Scientist: Which surface does the nanobody cover on this winged helix-turn-helix domain-containing protein from Muribaculaceae? These are the sequences, each numbered sequentially, without an antibody numbering scheme.

Target: MATTKVSRNDGEKNGEKNGEKNGEKNGENKVLDIIRKTPDITQPQIAVRTGFSTRKVNRIIASLRENKRIIRVGKTKGGHWEIND

Starting nanobody: QVQLVESGGGLVQAGDSLRLACAASGITFSTANTGWFRQAPGKEREYIARITRRRGSTYYADSVKGRYTISRDNAKNTAYLQMNSLKPEDTANYYCAAVVFNYGGPDGKGTLYWGQGTQVTVSS

Computed backbone of the complex, before any changes:
């Protein structure tokens, strides 16, 4: 049985999109990966790319900034995100 | 005073490779995030690549992923952009940029420095 990873092709987790709490960390990583590739992306553009609400994107960005994973450089329109590694 | 001086641009044919250099004075690249941006005529400046200050992690825009490589030589205080498999759509003015982290302001106010740019023209 479990030697290979057969259990992955049915991937349904009831409630994953219904606000399951374990999705928060996955959302942060998704946003961070986008910023790494597109540092001048705006928060509305992140919402479009991810399908997240603007409220969720704003919460994720605030968390990444609070934890100093990203910083803002420059003006809002002409600025970008820098990775603080 | 801080200066970033790009070099290595020029006219090349599609499929060619080109290496850009960005020599810095007045800052130490090992303490700055370093990146490359480009701007084609009539377009907004586009991020291409970044190398981070401490770990030297590299990140790339999707438009150049797999074709461009950013690197840094701290002993020479110089950053490089190796560009392979160039396409006509890569034609642009290429800018080196550095972010010096200043912890004296909210949200990690960094100081952004720009080079004056080096033109890359890729003919078909």
């Amino acid at each position: 049985m479990a030697t290979t990873k057969v259990s992955r092709n049915d991937g349904e987790k009831n409630g994953e999109k219904n606000g399951e709490k374990n999705g928060e960390k996955n959302g942060e990583n998704k946003v961070l990966d986008i910023i790494r590739k597109t540092p001048d992306i705006t928060q509305p553009q992140i919402a479009v790319r991810t399908g997240f609400s603007t409220r969720k994107v704003n919460r994720i960005i605030a968390s990444l900034r609070e934890n100093k994973r990203i910083i803002r450089v420059g003006k809002t329109k002409g600025g970008h995100w820098e990775i603080n590694d | 005073q801080v200066q970033l001086v790009e070099s290595g641009g020029g006219l090349v044919q599609a499929g060619d490779s080109l290496r850009l250099a960005c020599a810095a004075s007045g800052i130490t690249f090992s303490t700055a995030n370093t990146g490359w941006f480009r701007q084609a005529p009539g377009k907004e400046r586009e991020y291409i690549a970044r190398i981070t200050r401490r770990r030297g992690s590299t990140y790339y825009a999707d438009s150049v992923k797999g074709r461009y490589t950013i690197s840094r030589d701290n002993a020479k205080n110089t950053a490089y952009l190796q560009m392979n498999s160039l396409k006509p759509e890569d034609t642009a003015n290429y800018y080196c940029a550095a972010v010096v982290f200043n912890y004296g302001g909210p949200d990690g106010k960094g100081t952004l420095y720009w080079g004056q740019g080096t033109q890359v023209t890729v003919s078909s």

Colleague: The site spans parts of the helices, the neighbouring strands and loops, and the C-terminal tail. All structures and binding effects here come from evaluating modelled interfaces, not from measurement. Each step is compared with the reference, the best design so far, initially the starting nanobody.

Scientist: What does G108A do in CDR3?

Colleague: It is predicted to bind about as well, so the reference stays. The starting nanobody has no reliable placement on the target. The variant rests its new methyl group against target K68 and I71, without a clear benefit.

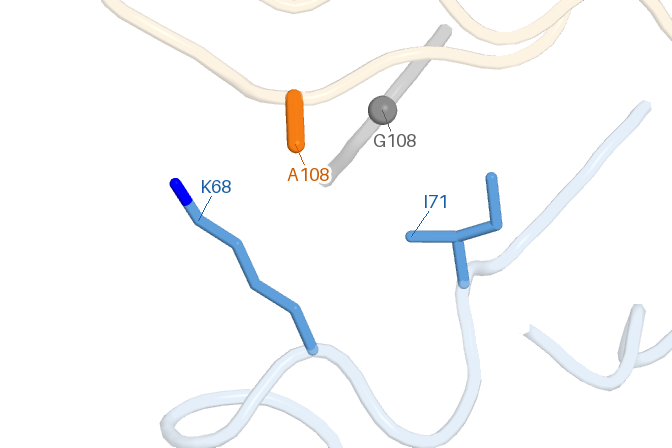
G108A beside target K68 and I71, with the old side chain gray, the new one orange and target residues blue, as in all close-ups. Dashes in these pictures mark polar contacts in a single prediction; a bond that most other predictions lack is treated as absent in the text.

Scientist: And R50K+F101V, in CDR2 and CDR3?

Colleague: Predicted binding hardly changes, and the pair is dropped. One substitution keeps a positive charge and the other shrinks a hydrophobic side chain, but neither design docks convincingly, so there are no contacts to compare.

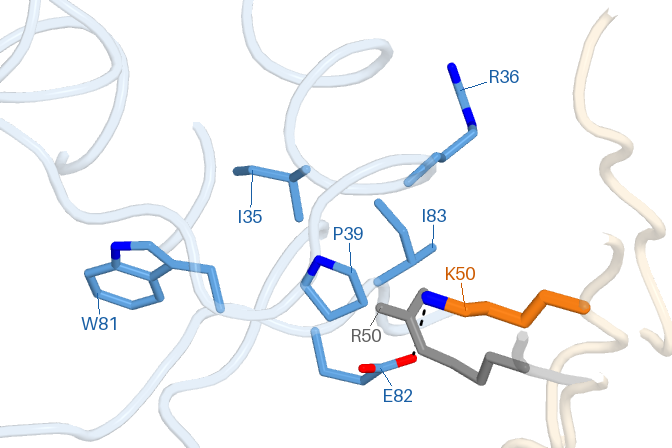
R50K with target residues including R36, P39 and E82.

Scientist: What about N33F in CDR1?

Colleague: That is predicted to bind worse. An aromatic ring cannot make the hydrogen bonds an amide can, though with both poses uncertain, that explanation is a guess.

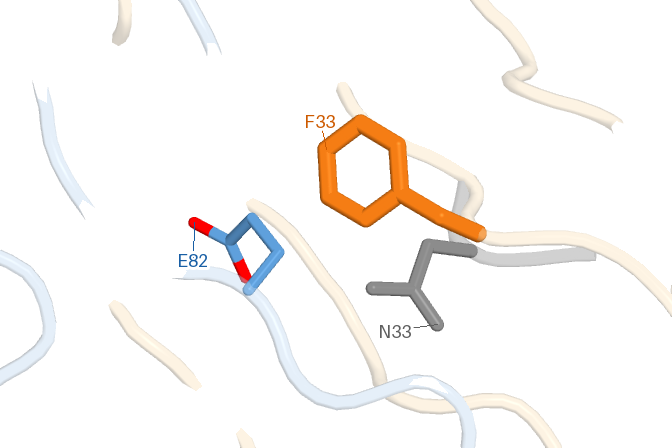
N33F near target E82, with the old binder superimposed on the new pose.

Scientist: How does Y59K+D107K fare?

Colleague: Worse, by the prediction. It adds lysines to CDR2 and CDR3 and removes an acid, which might suit this basic target poorly. No dependable pose supports that idea, and neither substitution can be singled out.

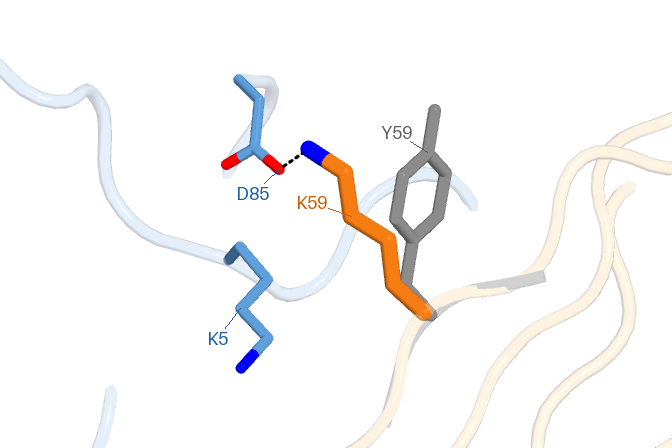
Y59K with target K5 and D85, the old binder overlaid on the new pose.

Scientist: And R54G+L112F?

Colleague: This pair is also predicted to bind worse. CDR2 loses a long charged side chain while CDR3 gains a ring. The placement remains unresolved, leaving the cause open.

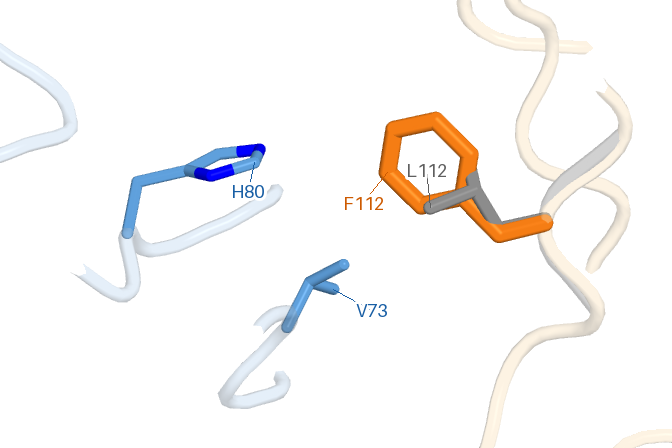
L112F near target V73 and H80, with the old binder fitted onto the new pose.

Scientist: What happens with Y103L in CDR3?

Colleague: It is predicted to bind better and becomes the reference. A credible pose emerges, in which L103 lies against target K68 and hydrogen-bonds to it through the backbone. Leucine may fit along the lysine's hydrocarbon stem more easily than the bulkier tyrosine.

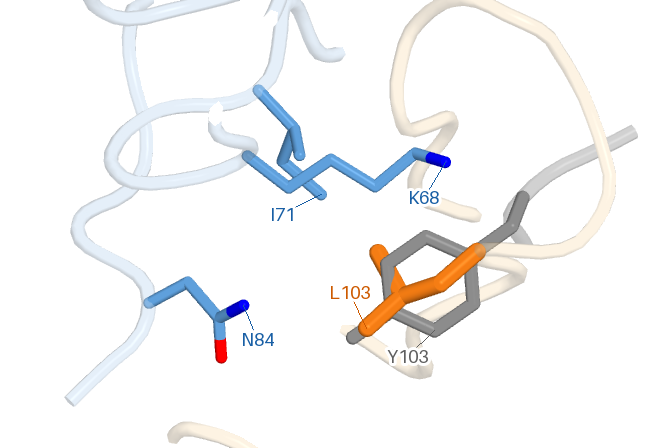
Y103L with target K68, I71 and N84.

Scientist: From there, what does K109Y do?

Colleague: Predicted binding is essentially level, so it is not kept. In CDR3, the lysine grazes target I71, and the tyrosine grazes I71 and R72. Binder G110 gains a backbone hydrogen bond with target R72, while binder N33 and F101 lose their packing against target E82, perhaps an even trade.

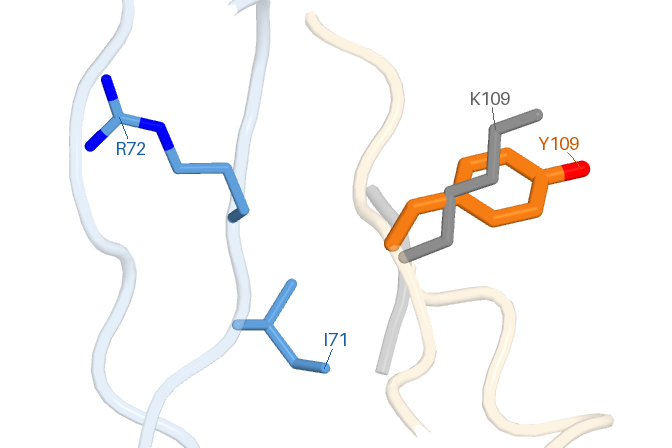
K109Y beside target I71 and R72.

Scientist: And G110A, next door?

Colleague: That is predicted to bind far worse. The glycine skims target I71, R72 and V73, and with alanine the pose is no longer reliable. There may be no room for a methyl group against this strand, or the loop may need backbone angles that favor glycine.

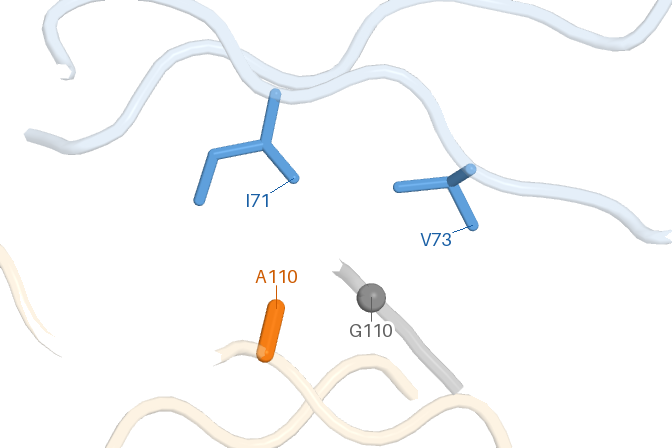
G110A with target I71 and V73.

Scientist: What about F101V by itself?

Colleague: The variant is predicted to bind worse. The CDR3 phenylalanine spreads over target I71, E82, I83 and N84, whereas the valine variant has no settled placement. Valine is probably too short to cover that patch. Its earlier neutral showing, paired with R50K, involves a reference with no clear pose to lose.

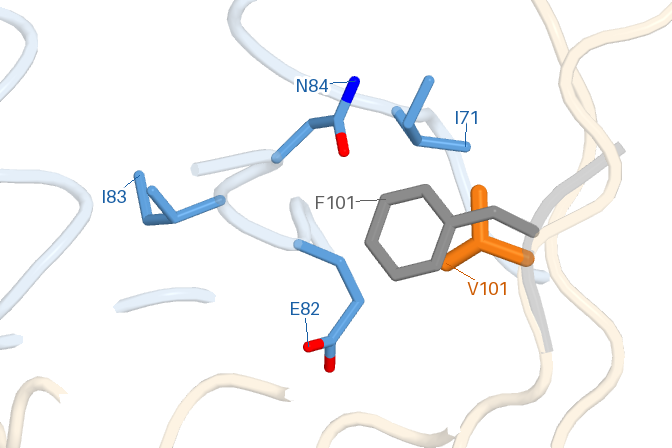
F101V among target I71, E82, I83 and N84.

Scientist: How does R50Y turn out?

Colleague: Far worse binding is predicted. Binder R50 forms a salt bridge with target E82 and a hydrogen bond to the backbone of target R36. With tyrosine the docking becomes uncertain, plausibly because a neutral ring cannot replace that charge pairing.

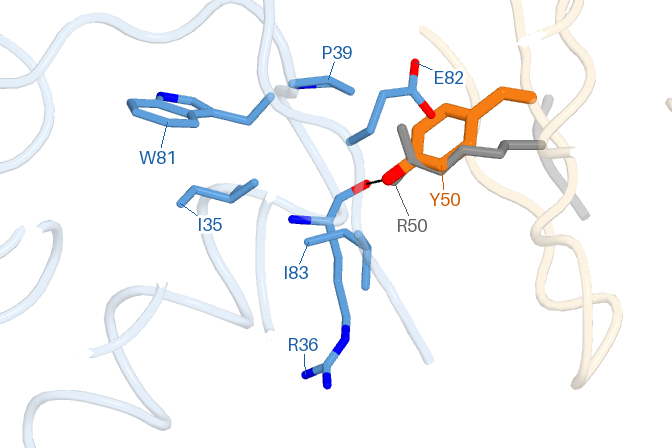
R50Y with target residues including R36, P39 and E82.

Scientist: And T52N, also in CDR2?

Colleague: It too is predicted to bind much worse. The threonine sits against D85, the target's last residue, and asparagine leaves no trustworthy pose. Both are polar, so threonine's compact, branched shape may be what matters.

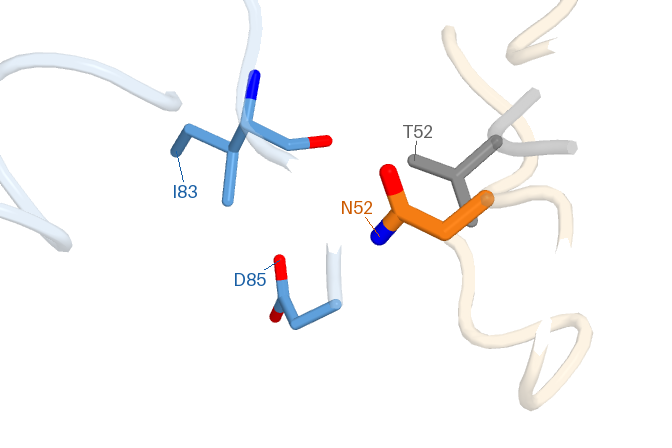
T52N near target I83 and D85.

Scientist: What comes of D107Y in CDR3?

Colleague: This one is predicted to bind better, and joins Y103L in the reference. The aspartate only brushes target R65, E66 and K68, while tyrosine lies against R65 and E66. The ring likely offers that helix a broader surface, without putting a negative charge near E66. Binder L103 also gains packing with target I71, although binder N33 loses its packing with target E82.

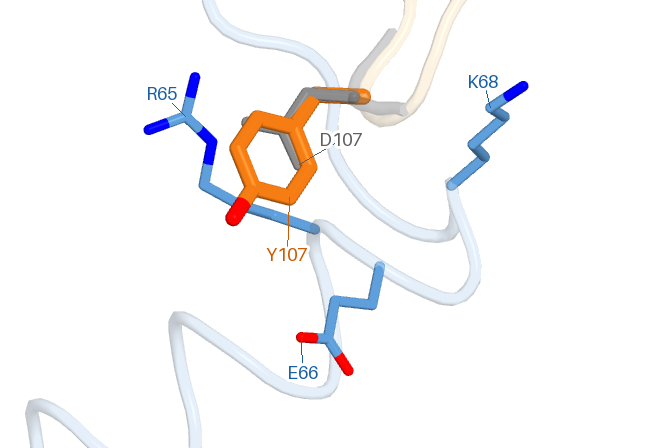
D107Y with target R65, E66 and K68.

Scientist: Does K109Y behave differently on this background?

Colleague: It is again predicted to bind about the same, and is set aside. Either side chain just skims target I71 and R72. Binder G110 gains the backbone bond to target R72, and binder F101 packs against target I71. However, framework Y47 loses its contacts with target R36 and K37, and binder R50 loses its salt bridge to target E82.

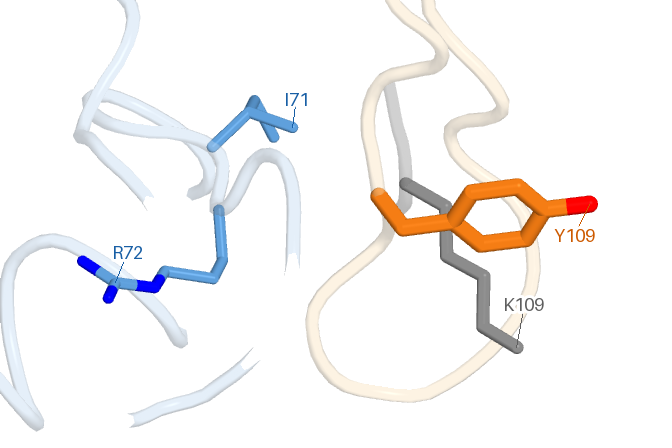
K109Y next to target I71 and R72.

Scientist: And Y107K?

Colleague: Lysine there is predicted to bind worse. It still touches target R65, but gives up tyrosine's contact with target E66 and brings two positive charges together. Repulsion and the lost ring surface could both contribute.

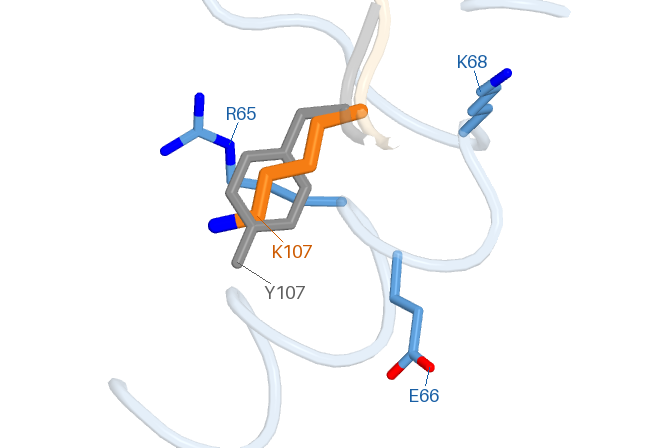
Y107K with target R65, E66 and K68.

Scientist: What does L112M do in CDR3?

Colleague: It makes no real difference to predicted binding, so leucine stays. Methionine settles against target V73 and H80, which leucine scarcely reaches, and the bond between binder G110 and target R72 appears. Extra contacts evidently need not bring a gain.

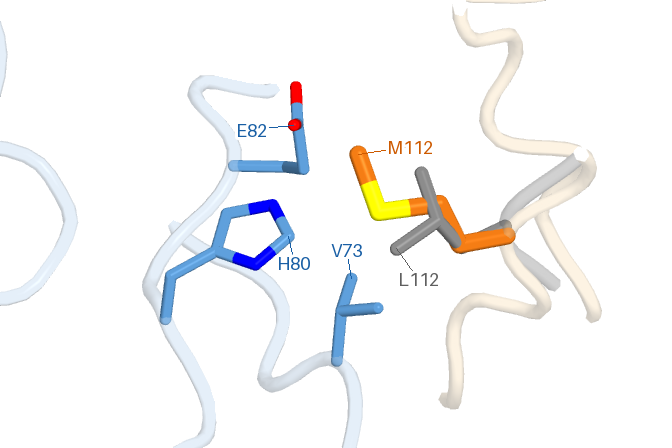
L112M near target V73, H80 and E82.

Scientist: What about A32V+K109Y?

Colleague: The pair is predicted to bind better and is carried into the reference. Position 32, in CDR1, has no consistent target contact with either side chain, and position 109 still only grazes target I71 and R72. Binder F101 gains packing with target I71, binder L112 with target V73, and binder G110 bonds to the backbone of target R72, this time without losses elsewhere. Since K109Y alone is neutral, valine may help indirectly by shaping the loops, but there is no variant with A32V alone to tell whether both are needed.

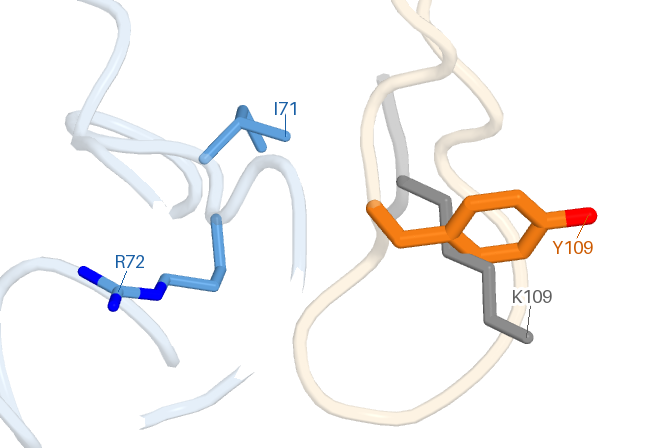
K109Y, from the A32V+K109Y pair, beside target I71 and R72.

Scientist: And R54K in CDR2?

Colleague: Predicted binding is comparable, and arginine stays. Both basic side chains rest against target D85, suggesting that either serves. Binder R55 adds a backbone hydrogen bond to that residue, with no evident advantage.

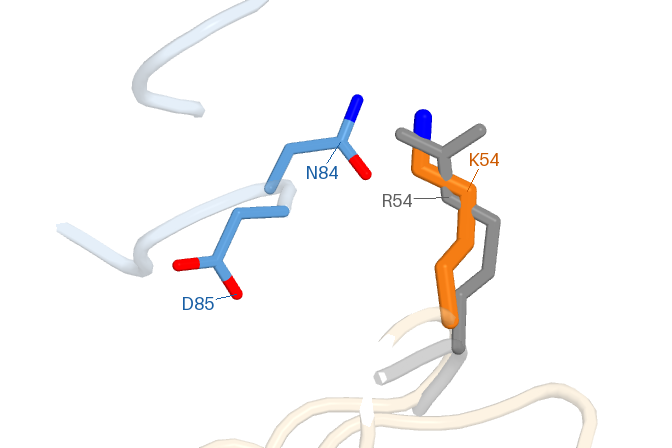
R54K with target N84 and D85.

Scientist: How about V99K in CDR3?

Colleague: It is predicted to bind far worse. The valine nestles against target V73 and E82, and with lysine no convincing pose remains. Despite the nearby acid, a long charged side chain probably fits badly in this snug, partly hydrophobic spot.

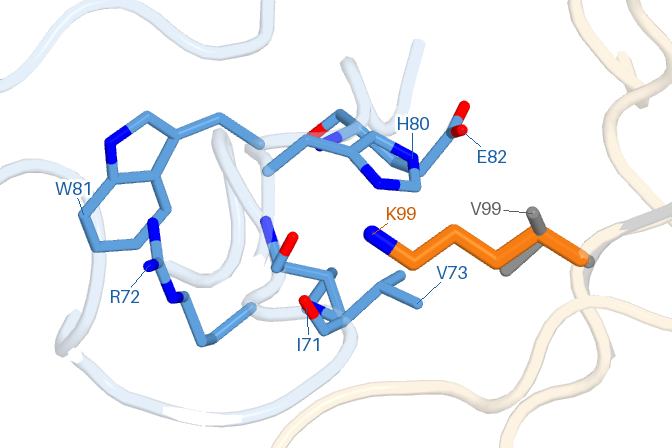
V99K near target V73 and E82, with the variant overlaid on the earlier design's pose.

Scientist: Which design comes out best overall?

Colleague: The one carrying A32V+Y103L+D107Y+K109Y. It is predicted to bind far better than the start, though its modelled interface is only moderately certain.

Its sequence: QVQLVESGGGLVQAGDSLRLACAASGITFSTVNTGWFRQAPGKEREYIARITRRRGSTYYADSVKGRYTISRDNAKNTAYLQMNSLKPEDTANYYCAAVVFNLGGPYGYGTLYWGQGTQVTVSS

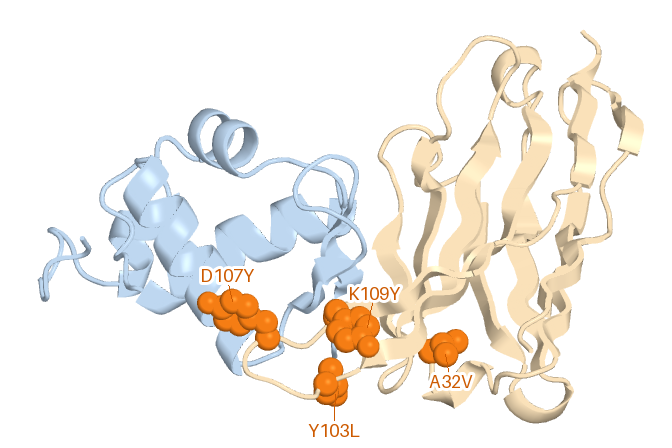
The final complex, with the target pale blue, the binder pale orange and side chains that differ from the start as orange spheres.

Scientist: So what does this target want from a binder?

Colleague: The predictions favor polar partners for its acidic C-terminal stretch. Binder R50 and N33 engage target E82, while binder T52, S57 and Y59 hydrogen-bond to target D85. Position 50 appears to need a positive charge and 52 a compact side chain, while 54 accepts arginine or lysine.

Along the target's strands and adjoining helix, they favor well-fitted, uncharged CDR3 side chains: a small V99 against target V73, an aromatic F101 over target I71 and E82, L103 by target K68 and I71, and Y107 against target R65 and E66. Glycine at binder 110 lets the backbone meet target R72, and binder V32 and Y109 are favored as a pair.

They argue against enlarging G110, shrinking F101, putting tyrosine at 50 or asparagine at 52, and placing lysine at 99 or 107.